# Substitutions in an antibody Fv against ribosomal protein bS20

The starting design is an antibody Fv modelled against a mostly helical surface of small ribosomal subunit protein bS20 from a Planctomycetota bacterium. All structures and binding effects here are model predictions, so experiments might show something different.

Target: MPHTESAKKRLRQNEKRRLRNKARTTELKSVRKQVQRALHDGQPDQAAESARLLTKKVDQAAAKGTVHKNKAARWKSRIAKAVNKAKATAAAPKA

Starting design: VH: QVQLVQSGAEVKKPGASVKVSCKAFGYTDTHFFIHWVRQAPGQGLEWVGWINLLNGATNYAQKFQGRVTMTRDTSISTAYMELSRLRSDDTAVYYCARFGQSKGGRNIWGQGTMVTVSS VL: DIQMTQSPSSVSASVGDRVTIACRASESVGNYLNWYQQRPGKAPQLLIYAASSLRSGVPSRFSGSGSGTDFTLTINSLQPEDFATYYCQQNLRSPYTFGGGTKLEIK

A model of the two together, with the target as the first chain:
Amino acid sequence: MPHTESAKKRLRQNEKRRLRNKARTTELKSVRKQVQRALHDGQPDQAAESARLLTKKVDQAAAKGTVHKNKAARWKSRIAKAVNKAKATAAAPKA
Amino acid sequence: QVQLVQSGAEVKKPGASVKVSCKAFGYTDTHFFIHWVRQAPGQGLEWVGWINLLNGATNYAQKFQGRVTMTRDTSISTAYMELSRLRSDDTAVYYCARFGQSKGGRNIWGQGTMVTVSS
Amino acid sequence: DIQMTQSPSSVSASVGDRVTIACRASESVGNYLNWYQQRPGKAPQLLIYAASSLRSGVPSRFSGSGSGTDFTLTINSLQPEDFATYYCQQNLRSPYTFGGGTKLEIK
């Protein structure tokens, strides 16, 4: 029999795993969007708060294999650069 | 267009608690923070704190630590501020606001909620 | 905490006058400085963000200048609707502190 109860259980478990990974990816995209919006809205400490959250979440997702570590590193690097640029502007007197 | 609508005026006795709601209408999402600001009669603006609508994280001004709790319910696009152990000097209008730029279009304030604390 | 000191606390002026309002931060806030107008019984309304950028729809008679710690709001040729209270606010970091306000009254 090509479709045993063991194979049916396997399919249900695979679908559950897929939904969890999709939920994690959706959460990461939402946090990244919040960082980008805070920067666009000129809110650097809110952007930094969201960036800390993103760093934590993307590292957790990479550890669980939901995102590739190279993608995680790229996201963190781009966000850190943008936040650091906004903070540097605030620390220096405006010319 | 986004609009923030707050719950109605409240009268409370000292020692009680008050919970003010702030409902967002229009284009709403969880990608921003809601700030709470109060203003005692005839006085200036005082920042109380913010809540991150995405995850419920909060940041409170030190003066309110231990007495204020901010929550949200994303299913109804509503943020809440609860202030406990009320004193007469907590009498104020309480505003919710979104702070933003984009030519100022994302700086949006609720209409305010008068909270009166009297014996 | 970043303390915002606003002066004067009130000013009496006539329609057509030029008024300046000062705001000083206890430490540099770069250009993370907003100006609000508040009419009696109403919520504050943003006038200027990023120290000098006018909110869309704000009349050009309003201008902001400064960076770092010292900021100025200028209103050229006052109109009747400009009699209100004005607040500066730093939005660099929490707590997002406001100046004490400047009440602009008709002479």
């Amino acid at each position: 029999m090509p479709h045993t109860e063991s194979a049916k259980k396997r399919l249900r478990q695979n679908e559950k795993r897929r939904l969890r990974n999709k939920a994690r990816t959706t959460e990461l995209k939402s946090v990244r969007k919040q960082v980008q919006r805070a920067l666009h809205d000129g809110q650097p400490d809110q952007a930094a708060e969201s960036a800390r959250l993103l760093t934590k979440k993307v590292d957790q997702a990479a550890a669980k294999g939901t995102v590739h570590k190279n993608k995680a590193a790229r996201w963190k690097s781009r966000i850190a650069k943008a936040v650091n640029k906004a903070k540097a502007t605030a620390a220096a007197p405006k010319a | 267009q986004v609009q923030l609508v707050q719950s109605g005026a409240e009268v409370k006795k000292p020692g009680a608690s008050v919970k003010v709601s702030c409902k967002a209408f229009g284009y709403t999402d969880t990608h921003f923070f809601i700030h709470w600001v109060r203003q005692a009669p005839g006085q200036g603006l005082e920042w109380v704190g913010w809540i991150n609508l995405l995850n419920g994280a909060t940041n409170y001004a030190q003066k309110f630590q231990g007495r204020v709790t901010m929550t949200r319910d994303t299913s109804i696009s509503t943020a809440y501020m609860e202030l406990s152990r009320l004193r007469s000097d907590d009498t104020a209008v309480y505003y919710c606001a979104r702070f933003g730029q984009s030519k100022g279009g994302r700086n949006i304030w609720g209409q305010g909620t008068m909270v009166t604390v009297s014996s | 905490d970043i303390q915002m000191t606003q002066s004067p606390s009130s000013v009496s002026a006539s329609v057509g006058d030029r008024v300046t309002i000062a705001c000083r931060a206890s430490e540099s806030v770069g250009n993370y400085l907003n100006w609000y107008q508040q009419r009696p019984g109403k919520a504050p309304q943003l006038l200027i963000y990023a120290a000098s950028s006018l909110r869309s729809g704000v009349p050009s008679r309003f201008s902001g200048s400064g960076s770092g710690t010292d900021f100025t709001l200028t209103i050229n040729s006052l109109q009747p609707e400009d009699f209100a209270t004005y607040y500066c606010q730093q939005n660099l970091r929490s707590p997002y502190t406001f100046g004490g306000g400047t009440k602009l009254e008709i002479k």

HC and LC mark the binder's heavy and light chains, each numbered sequentially rather than by an antibody scheme.

The heavy chain lies along the target from Ser30 to Leu53. HC Asp29 and HC Arg106 form salt bridges with target Arg37 and Asp41, respectively, while HC Asn52 hydrogen-bonds to target Gln34 and HC His35 to target Gln46. The light chain covers the target's turn from Gly42 to Asp45 and the helix end near Ala90.

Each step modifies the working design, the best so far.

## 1. HC His31→Arg

According to the prediction, the HC His31→Arg variant binds better than the starting design. In CDR-H1, histidine rests against target Ser30 and Lys33. Arginine lies along Lys33 and Gln34, with a backbone hydrogen bond to Gln34, and neighbouring HC Phe32 now meets target Arg37. Engaging Gln34 may outweigh the repulsion from Lys33 and Arg37. The substitution is kept.

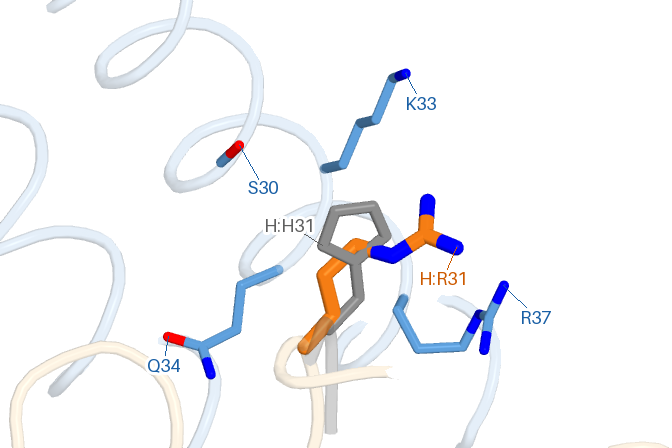
HC His31→Arg, with the old side chain gray, the new one orange, and target Ser30, Lys33, Gln34 and Arg37 blue. Dashes in these pictures mark polar contacts in a single prediction; the description keeps to bonds found in a majority of the models.

## 2. LC Asn91→Tyr and Tyr96→Arg

If LC Asn91→Tyr and Tyr96→Arg are made, the Fv is expected to bind better. In CDR-L3, position 91 trades a hydrogen bond to the target Gly42 backbone for contact with Gln43. Position 96, already against target Asp45, now forms a salt bridge with it and hydrogen-bonds to Gln43. Charge pairing and a broader aromatic surface could both contribute. Both substitutions are kept.

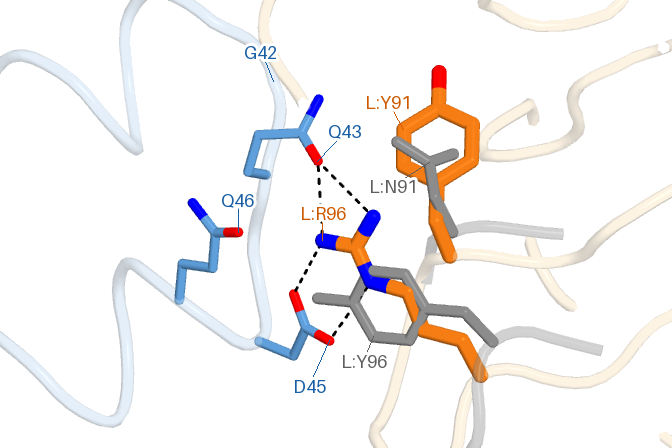
LC Asn91→Tyr and Tyr96→Arg with target Gly42, Gln43, Asp45 and Gln46.

## 3. HC Asn55→Ser; LC Arg96→Tyr

In this model, HC Asn55→Ser with LC Arg96→Tyr appears to leave binding about the same. Serine preserves the CDR-H2 contact with target Leu53. Tyrosine gives up the salt bridge and the bond to target Gln43, but both it and HC Trp50 hydrogen-bond to target Asp45, perhaps compensating. Neither substitution is kept.

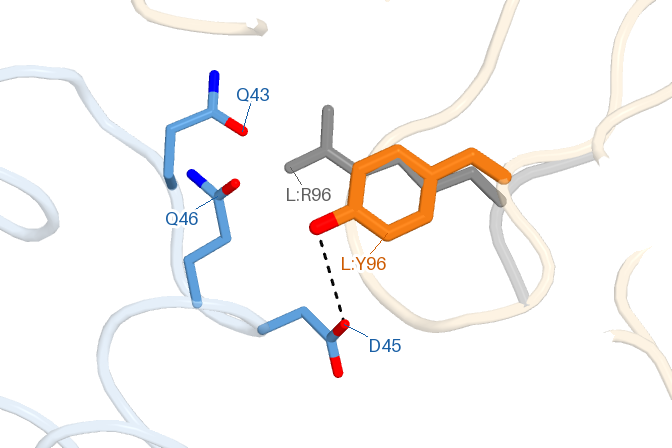
LC Arg96→Tyr with target Gln43, Asp45 and Gln46.

## 4. HC Arg106→Gly; LC Gly30→Ala

Checked in silico, HC Arg106→Gly with LC Gly30→Ala looks like a wash. Removing the CDR-H3 arginine loses both the attraction to target Asp41 and the repulsion from Arg37, which may cancel. In CDR-L1, alanine rests against target Ala90 where glycine makes a backbone hydrogen bond. The working design stands.

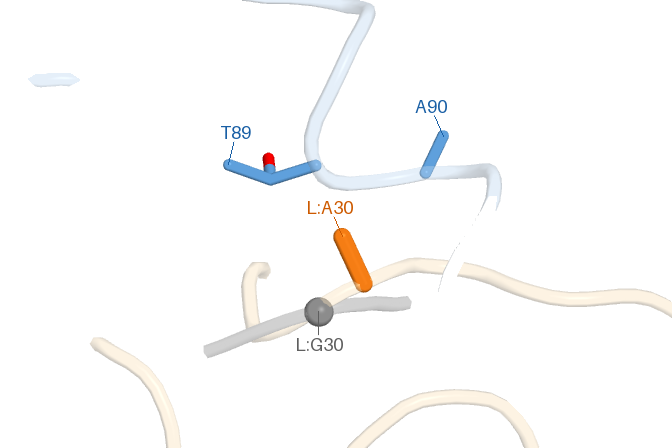
LC Gly30→Ala beside target Thr89 and Ala90.

## 5. HC Arg31→Tyr, Ala57→Gly, Lys103→Ile and Arg106→Phe

The variant with HC Arg31→Tyr, Ala57→Gly, Lys103→Ile and Arg106→Phe is predicted to bind far worse. Beforehand, HC Arg31 lies against target Lys33 and Gln34, and HC Arg106 pairs with target Asp41. HC Ala57 only grazes target Glu49, and HC Lys103 has no lasting contact. The variant cannot be placed reliably on the target, so contacts cannot identify the cause. The set is dropped.

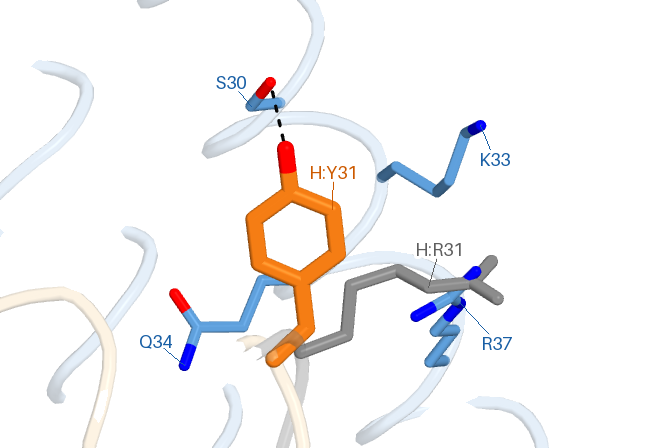
HC Arg31→Tyr with target Ser30, Lys33, Gln34 and Arg37.

## 6. HC Arg31→Tyr; LC Ser28→Arg

With HC Arg31→Tyr and LC Ser28→Arg, the Fv is expected to bind about equally well. Tyrosine spreads across target Ser30, Lys33, Gln34 and Arg37 without charge repulsion, and seems unlikely to explain step 5 alone. LC position 28 shifts its hydrogen bond from the backbone of target Ala90 to that of Ala91 and reaches Pro93. Neither is carried forward.

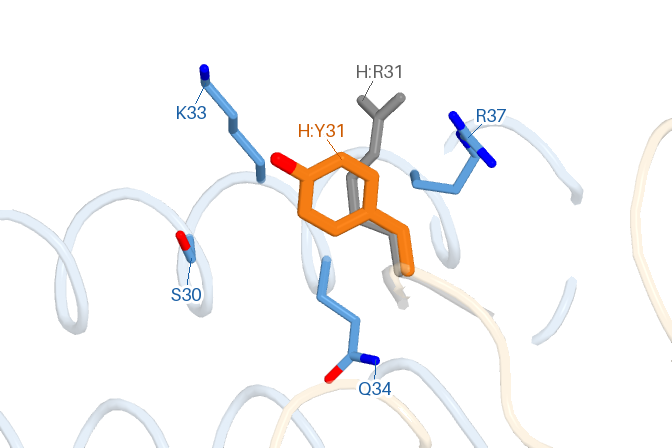
HC Arg31→Tyr beside target Ser30, Lys33, Gln34 and Arg37.

## 7. HC Asn52→Asp and Phe99→Leu; LC Val29→Ile and Arg93→Gly

In this model, HC Asn52→Asp and Phe99→Leu with LC Val29→Ile and Arg93→Gly appear to weaken binding. Aspartate retains the hydrogen bond to target Gln34, and the other positions remain marginal contacts. Elsewhere, HC Phe32 loses target Arg37 and HC Phe33 loses target Glu49. Looser aromatic packing may be the cost, though no single substitution can be blamed. All are dropped.

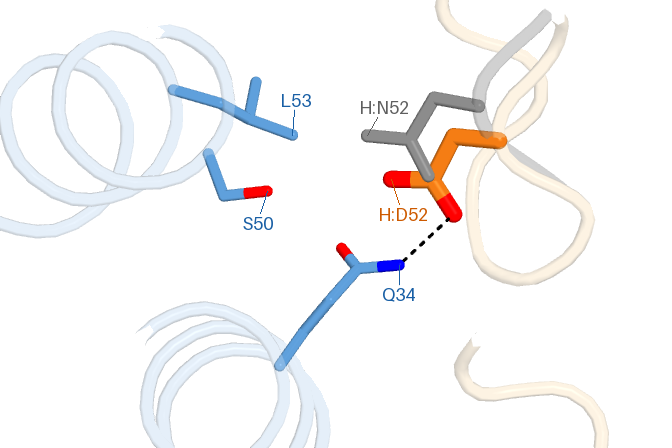
HC Asn52→Asp with target Gln34, Ser50 and Leu53.

## 8. LC Arg96→Tyr

Checked in silico, LC Arg96→Tyr alone looks like a downgrade. Tyrosine sits against target Asp45 but loses the salt bridge and the hydrogen bond to Gln43, suggesting that these polar contacts matter. In step 3, alongside HC Ser55, tyrosine also hydrogen-bonds to target Asp45, which may explain why it is tolerated there. Arginine stays.

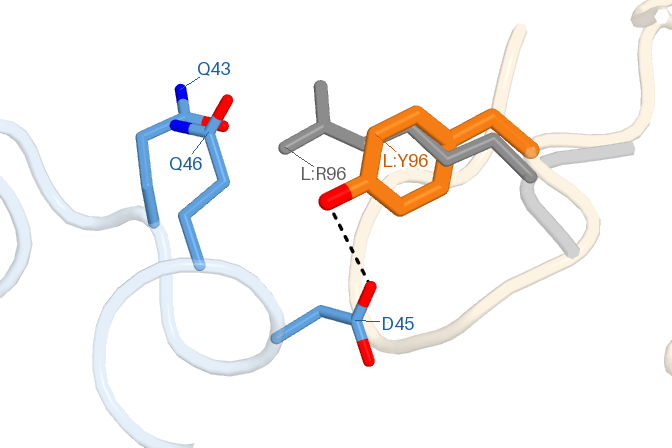
LC Arg96→Tyr beside target Gln43, Asp45 and Gln46.

## 9. LC Ser94→Pro

According to the prediction, the LC Ser94→Pro variant binds much like the working design. Proline lacks the hydroxyl that bonds to target Asp45, but LC Leu92 gains a backbone hydrogen bond to that residue, possibly balancing the loss. Serine stays.

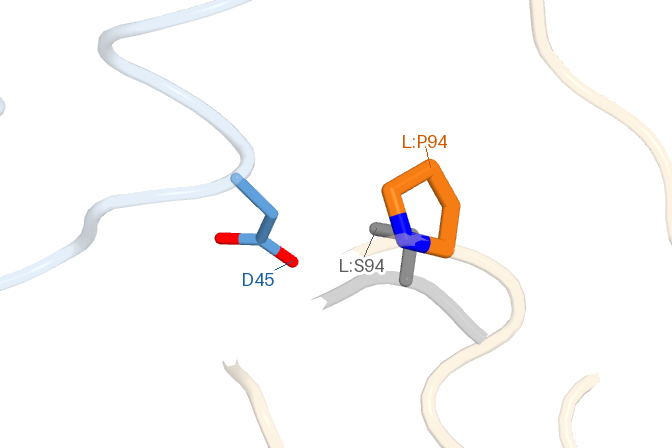
LC Ser94→Pro with target Asp45.

## 10. HC Gly100→Ser; LC Ser28→Tyr

If HC Gly100→Ser and LC Ser28→Tyr are made, predicted binding stays about level. Serine turns a faint contact with target Asp41 into a hydrogen bond. Tyrosine reaches target Ala92 and Pro93, but CDR-L1 loses its hydrogen bonds to the Ala90 backbone. Gains and losses may offset each other, and neither substitution is kept.

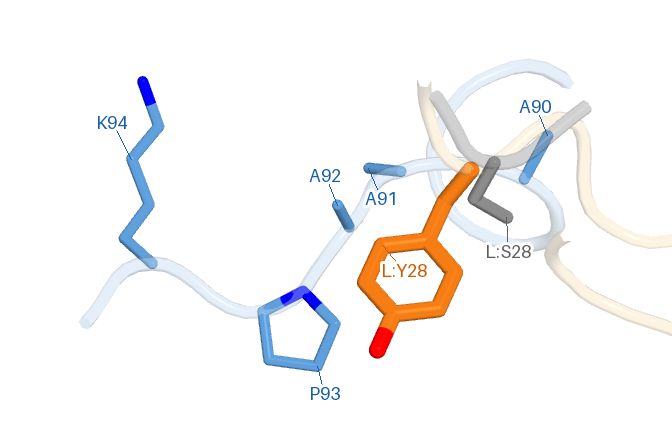
LC Ser28→Tyr with target Ala90 through Lys94.

## 11. HC Arg31→Ser

In this model, HC Arg31→Ser appears to leave binding no better or worse. Serine gives up arginine's packing against target Lys33 and Gln34, but hydrogen-bonds to Arg37 and, through its backbone, to Gln34. Neither length nor positive charge therefore seems essential here. Arginine stays.

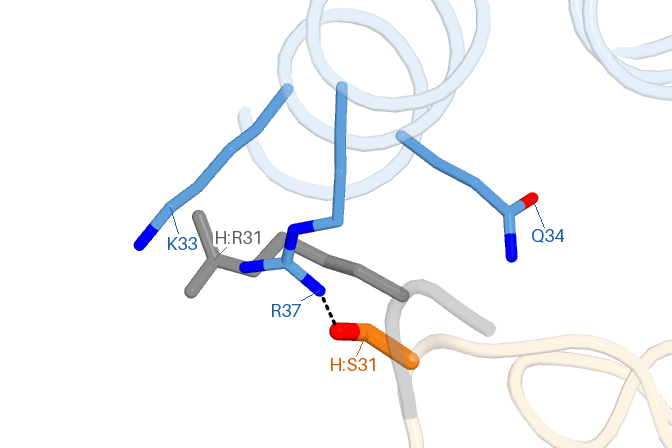
HC Arg31→Ser with target Lys33, Gln34 and Arg37.

## 12. HC Asn55→Asp; LC Leu92→Asn

In silico, HC Asn55→Asp with LC Leu92→Asn looks like an even trade. Aspartate still meets target Leu53. The polar LC Asn92 gives up leucine's packing against target Pro44 and Ala90, while LC Tyr91 picks up the Pro44 contact, perhaps covering the loss. The working design is unchanged.

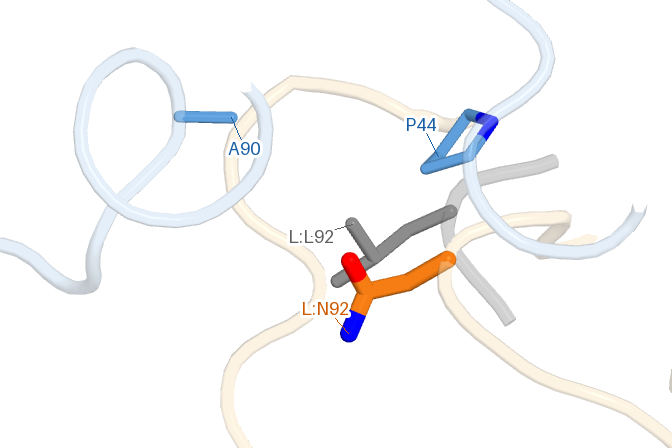
LC Leu92→Asn with target Pro44 and Ala90.

## 13. LC Tyr91→Leu

The LC Tyr91→Leu variant is predicted to bind worse. Leucine still contacts target Gln43, and the heavy chain gains hydrogen bonds to it. However, HC Phe33, HC Trp50 and LC Leu92 lose contact with target Glu49, Gln46 and Pro44, respectively. The larger ring may help seat the surrounding interface. Tyrosine stays.

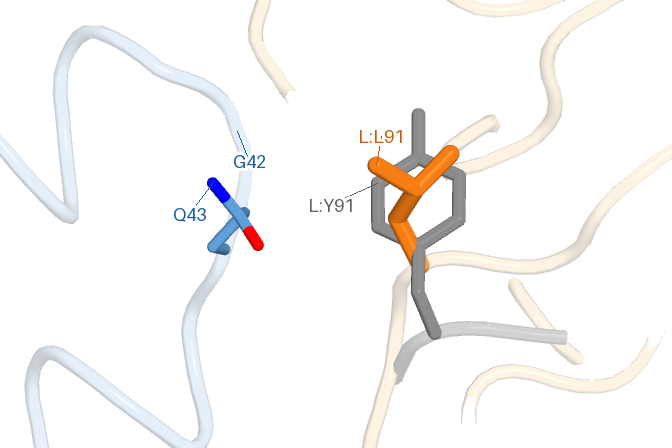
LC Tyr91→Leu with target Gly42 and Gln43.

## 14. HC Leu54→Tyr

If HC Leu54→Tyr is made, the Fv is expected to bind worse. This CDR-H2 leucine fits against target Ser30, Val31 and Gln34. Tyrosine keeps Val31, reaches target Leu53 and hydrogen-bonds to Glu27, but neither it nor HC Phe33 now lies against target Gln34. The bulky ring probably disturbs the fit there. Leucine stays.

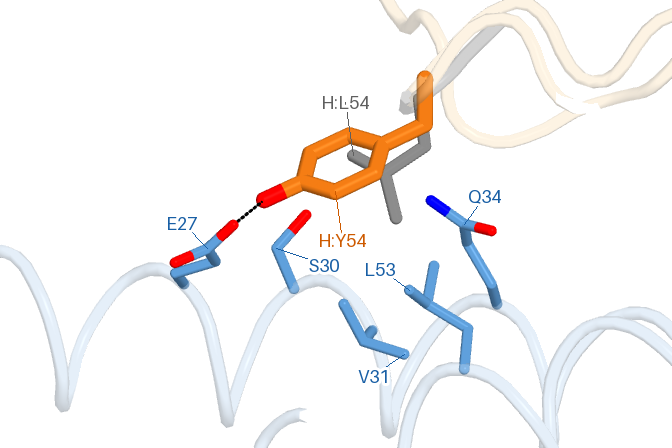
HC Leu54→Tyr with target Glu27, Ser30, Val31, Gln34 and Leu53.

## 15. HC Phe33→Tyr; LC Gly30→Ala

In this model, HC Phe33→Tyr with LC Gly30→Ala appears to make little difference to binding. The ring keeps its contacts with target Gln34, Gln46 and Glu49, and the new hydroxyl bonds to the Ser50 backbone. LC Ala30 loses the backbone bond to target Ala90 and only brushes Lys87. Neither is kept.

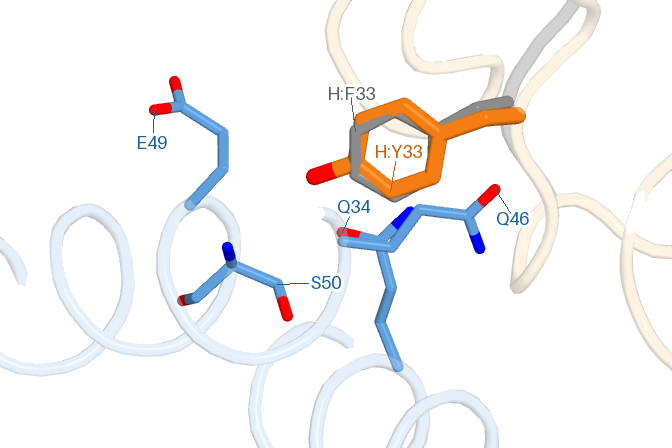
HC Phe33→Tyr with target Gln34, Gln46, Glu49 and Ser50.

## 16. HC Leu53→Met, Gln101→Lys, Lys103→Ile and Gly104→Pro

Checked in silico, the combination of HC Leu53→Met, Gln101→Lys, Lys103→Ile and Gly104→Pro looks like an upgrade. In CDR-H3, lysine at 101 keeps glutamine's contact with target Asp41 and adds packing and a hydrogen bond with His40. The other substituted positions make no lasting contact before or after.

The backbones of HC Gly100 and HC Arg31 also gain hydrogen bonds to target Gln43 and Arg37, respectively. Lysine's reach may help, as might a loop stiffened by proline, but the contributions cannot be separated. All four join the working design.

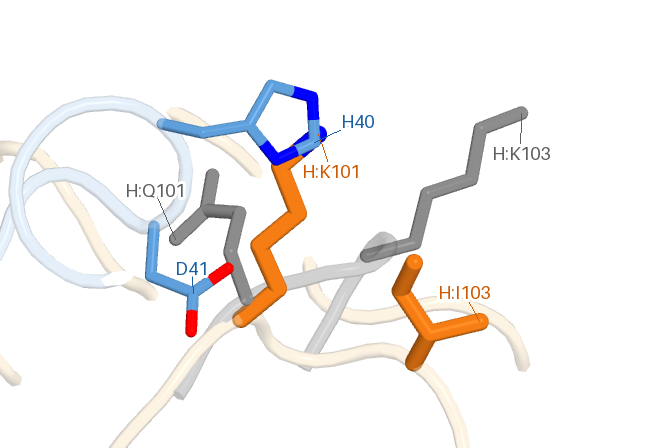
HC Gln101→Lys and Lys103→Ile with target His40 and Asp41.

## 17. HC Met53→Leu and Lys101→Met; LC Tyr91→Asn and Arg96→Tyr

According to the prediction, the variant combining HC Met53→Leu and Lys101→Met with LC Tyr91→Asn and Arg96→Tyr binds far worse. HC position 53 remains out of contact, while HC Met101 keeps target Asp41 but loses His40. LC Asn91 exchanges packing against target Gln43 and Pro44 for a bond to the Gly42 backbone. LC Tyr96 loses the links to target Gln43 and Asp45. Loosening both CDR3 loops around the same turn plausibly explains the large drop. None is kept.

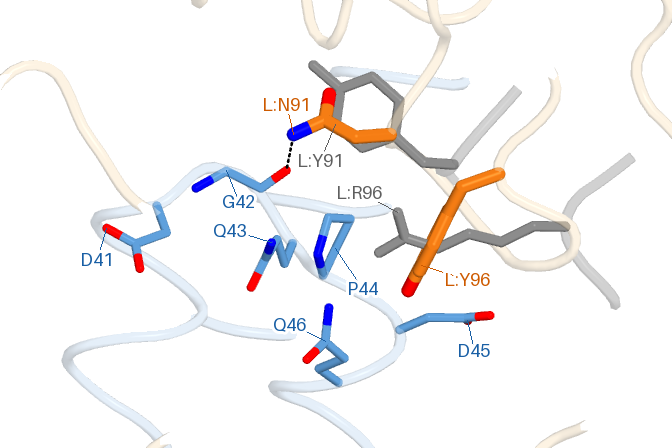
LC Tyr91→Asn and Arg96→Tyr with target Asp41 through Gln46.

## 18. HC Phe32→Pro

If HC Phe32→Pro is made, the Fv is expected to bind far worse. Phenylalanine only skims target Gln34 and Arg37, whereas proline sits against Gln34. Yet neighbouring HC Arg31 loses its packing against target Lys33 and Gln34. Proline may distort CDR-H1, or the missing ring may leave the loop unsupported. Phenylalanine stays.

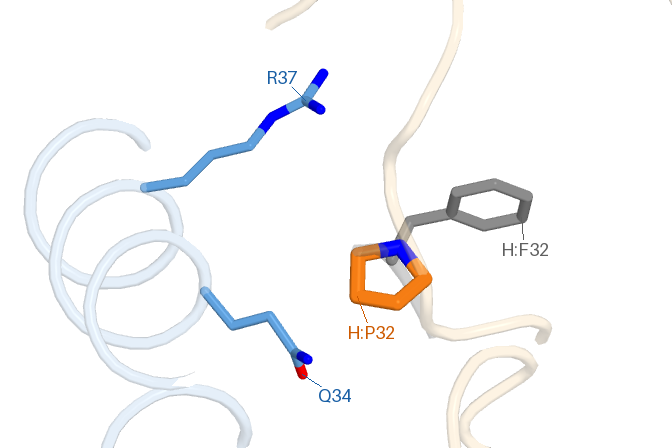
HC Phe32→Pro with target Gln34 and Arg37.

## The final design

The best design comes from step 16 and is predicted to bind far better than the start, with a confidently modelled interface. It carries HC His31→Arg, Leu53→Met, Gln101→Lys, Lys103→Ile and Gly104→Pro, plus LC Asn91→Tyr and Tyr96→Arg.

Final design: VH: QVQLVQSGAEVKKPGASVKVSCKAFGYTDTRFFIHWVRQAPGQGLEWVGWINMLNGATNYAQKFQGRVTMTRDTSISTAYMELSRLRSDDTAVYYCARFGKSIPGRNIWGQGTMVTVSS VL: DIQMTQSPSSVSASVGDRVTIACRASESVGNYLNWYQQRPGKAPQLLIYAASSLRSGVPSRFSGSGSGTDFTLTINSLQPEDFATYYCQQYLRSPRTFGGGTKLEIK

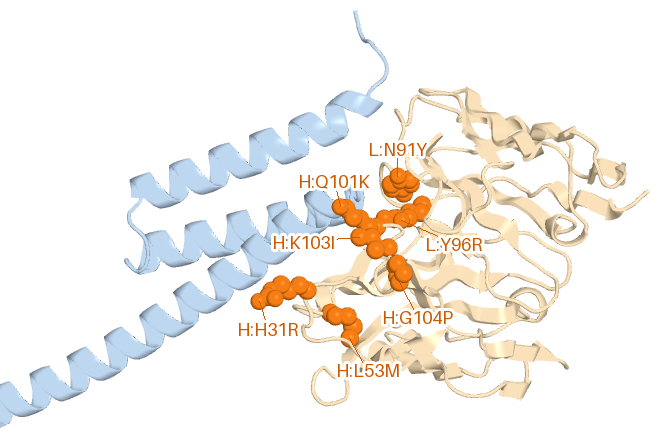
The final complex, with the target pale blue, the binder pale orange and side chains that differ from the start as orange spheres.

## What this target wants

Around target His40 to Gln46, the predictions favor an aromatic at LC 91 against target Gln43 and Pro44, and arginine at LC 96 to pair with target Asp45. They also favor HC Lys101 reaching target His40 and Asp41, though its gain is seen only together with HC Met53, Ile103 and Pro104.

Along the helices, they favor a close fit around target Gln34, supplied by leucine at HC 54, an aromatic at HC 33 and a hydrogen bond from HC Asn52. At HC 31, arginine, serine and tyrosine all engage that glutamine and appear acceptable. HC Asp29, His35 and Trp50 provide further contacts but are never varied.

HC 55 and 106 and LC 28, 30, 92 and 94 each tolerate some change without predicted gain. The predictions argue against proline at HC 32, tyrosine at HC 54, leucine at LC 91, and giving up the contacts of both CDR3 loops together.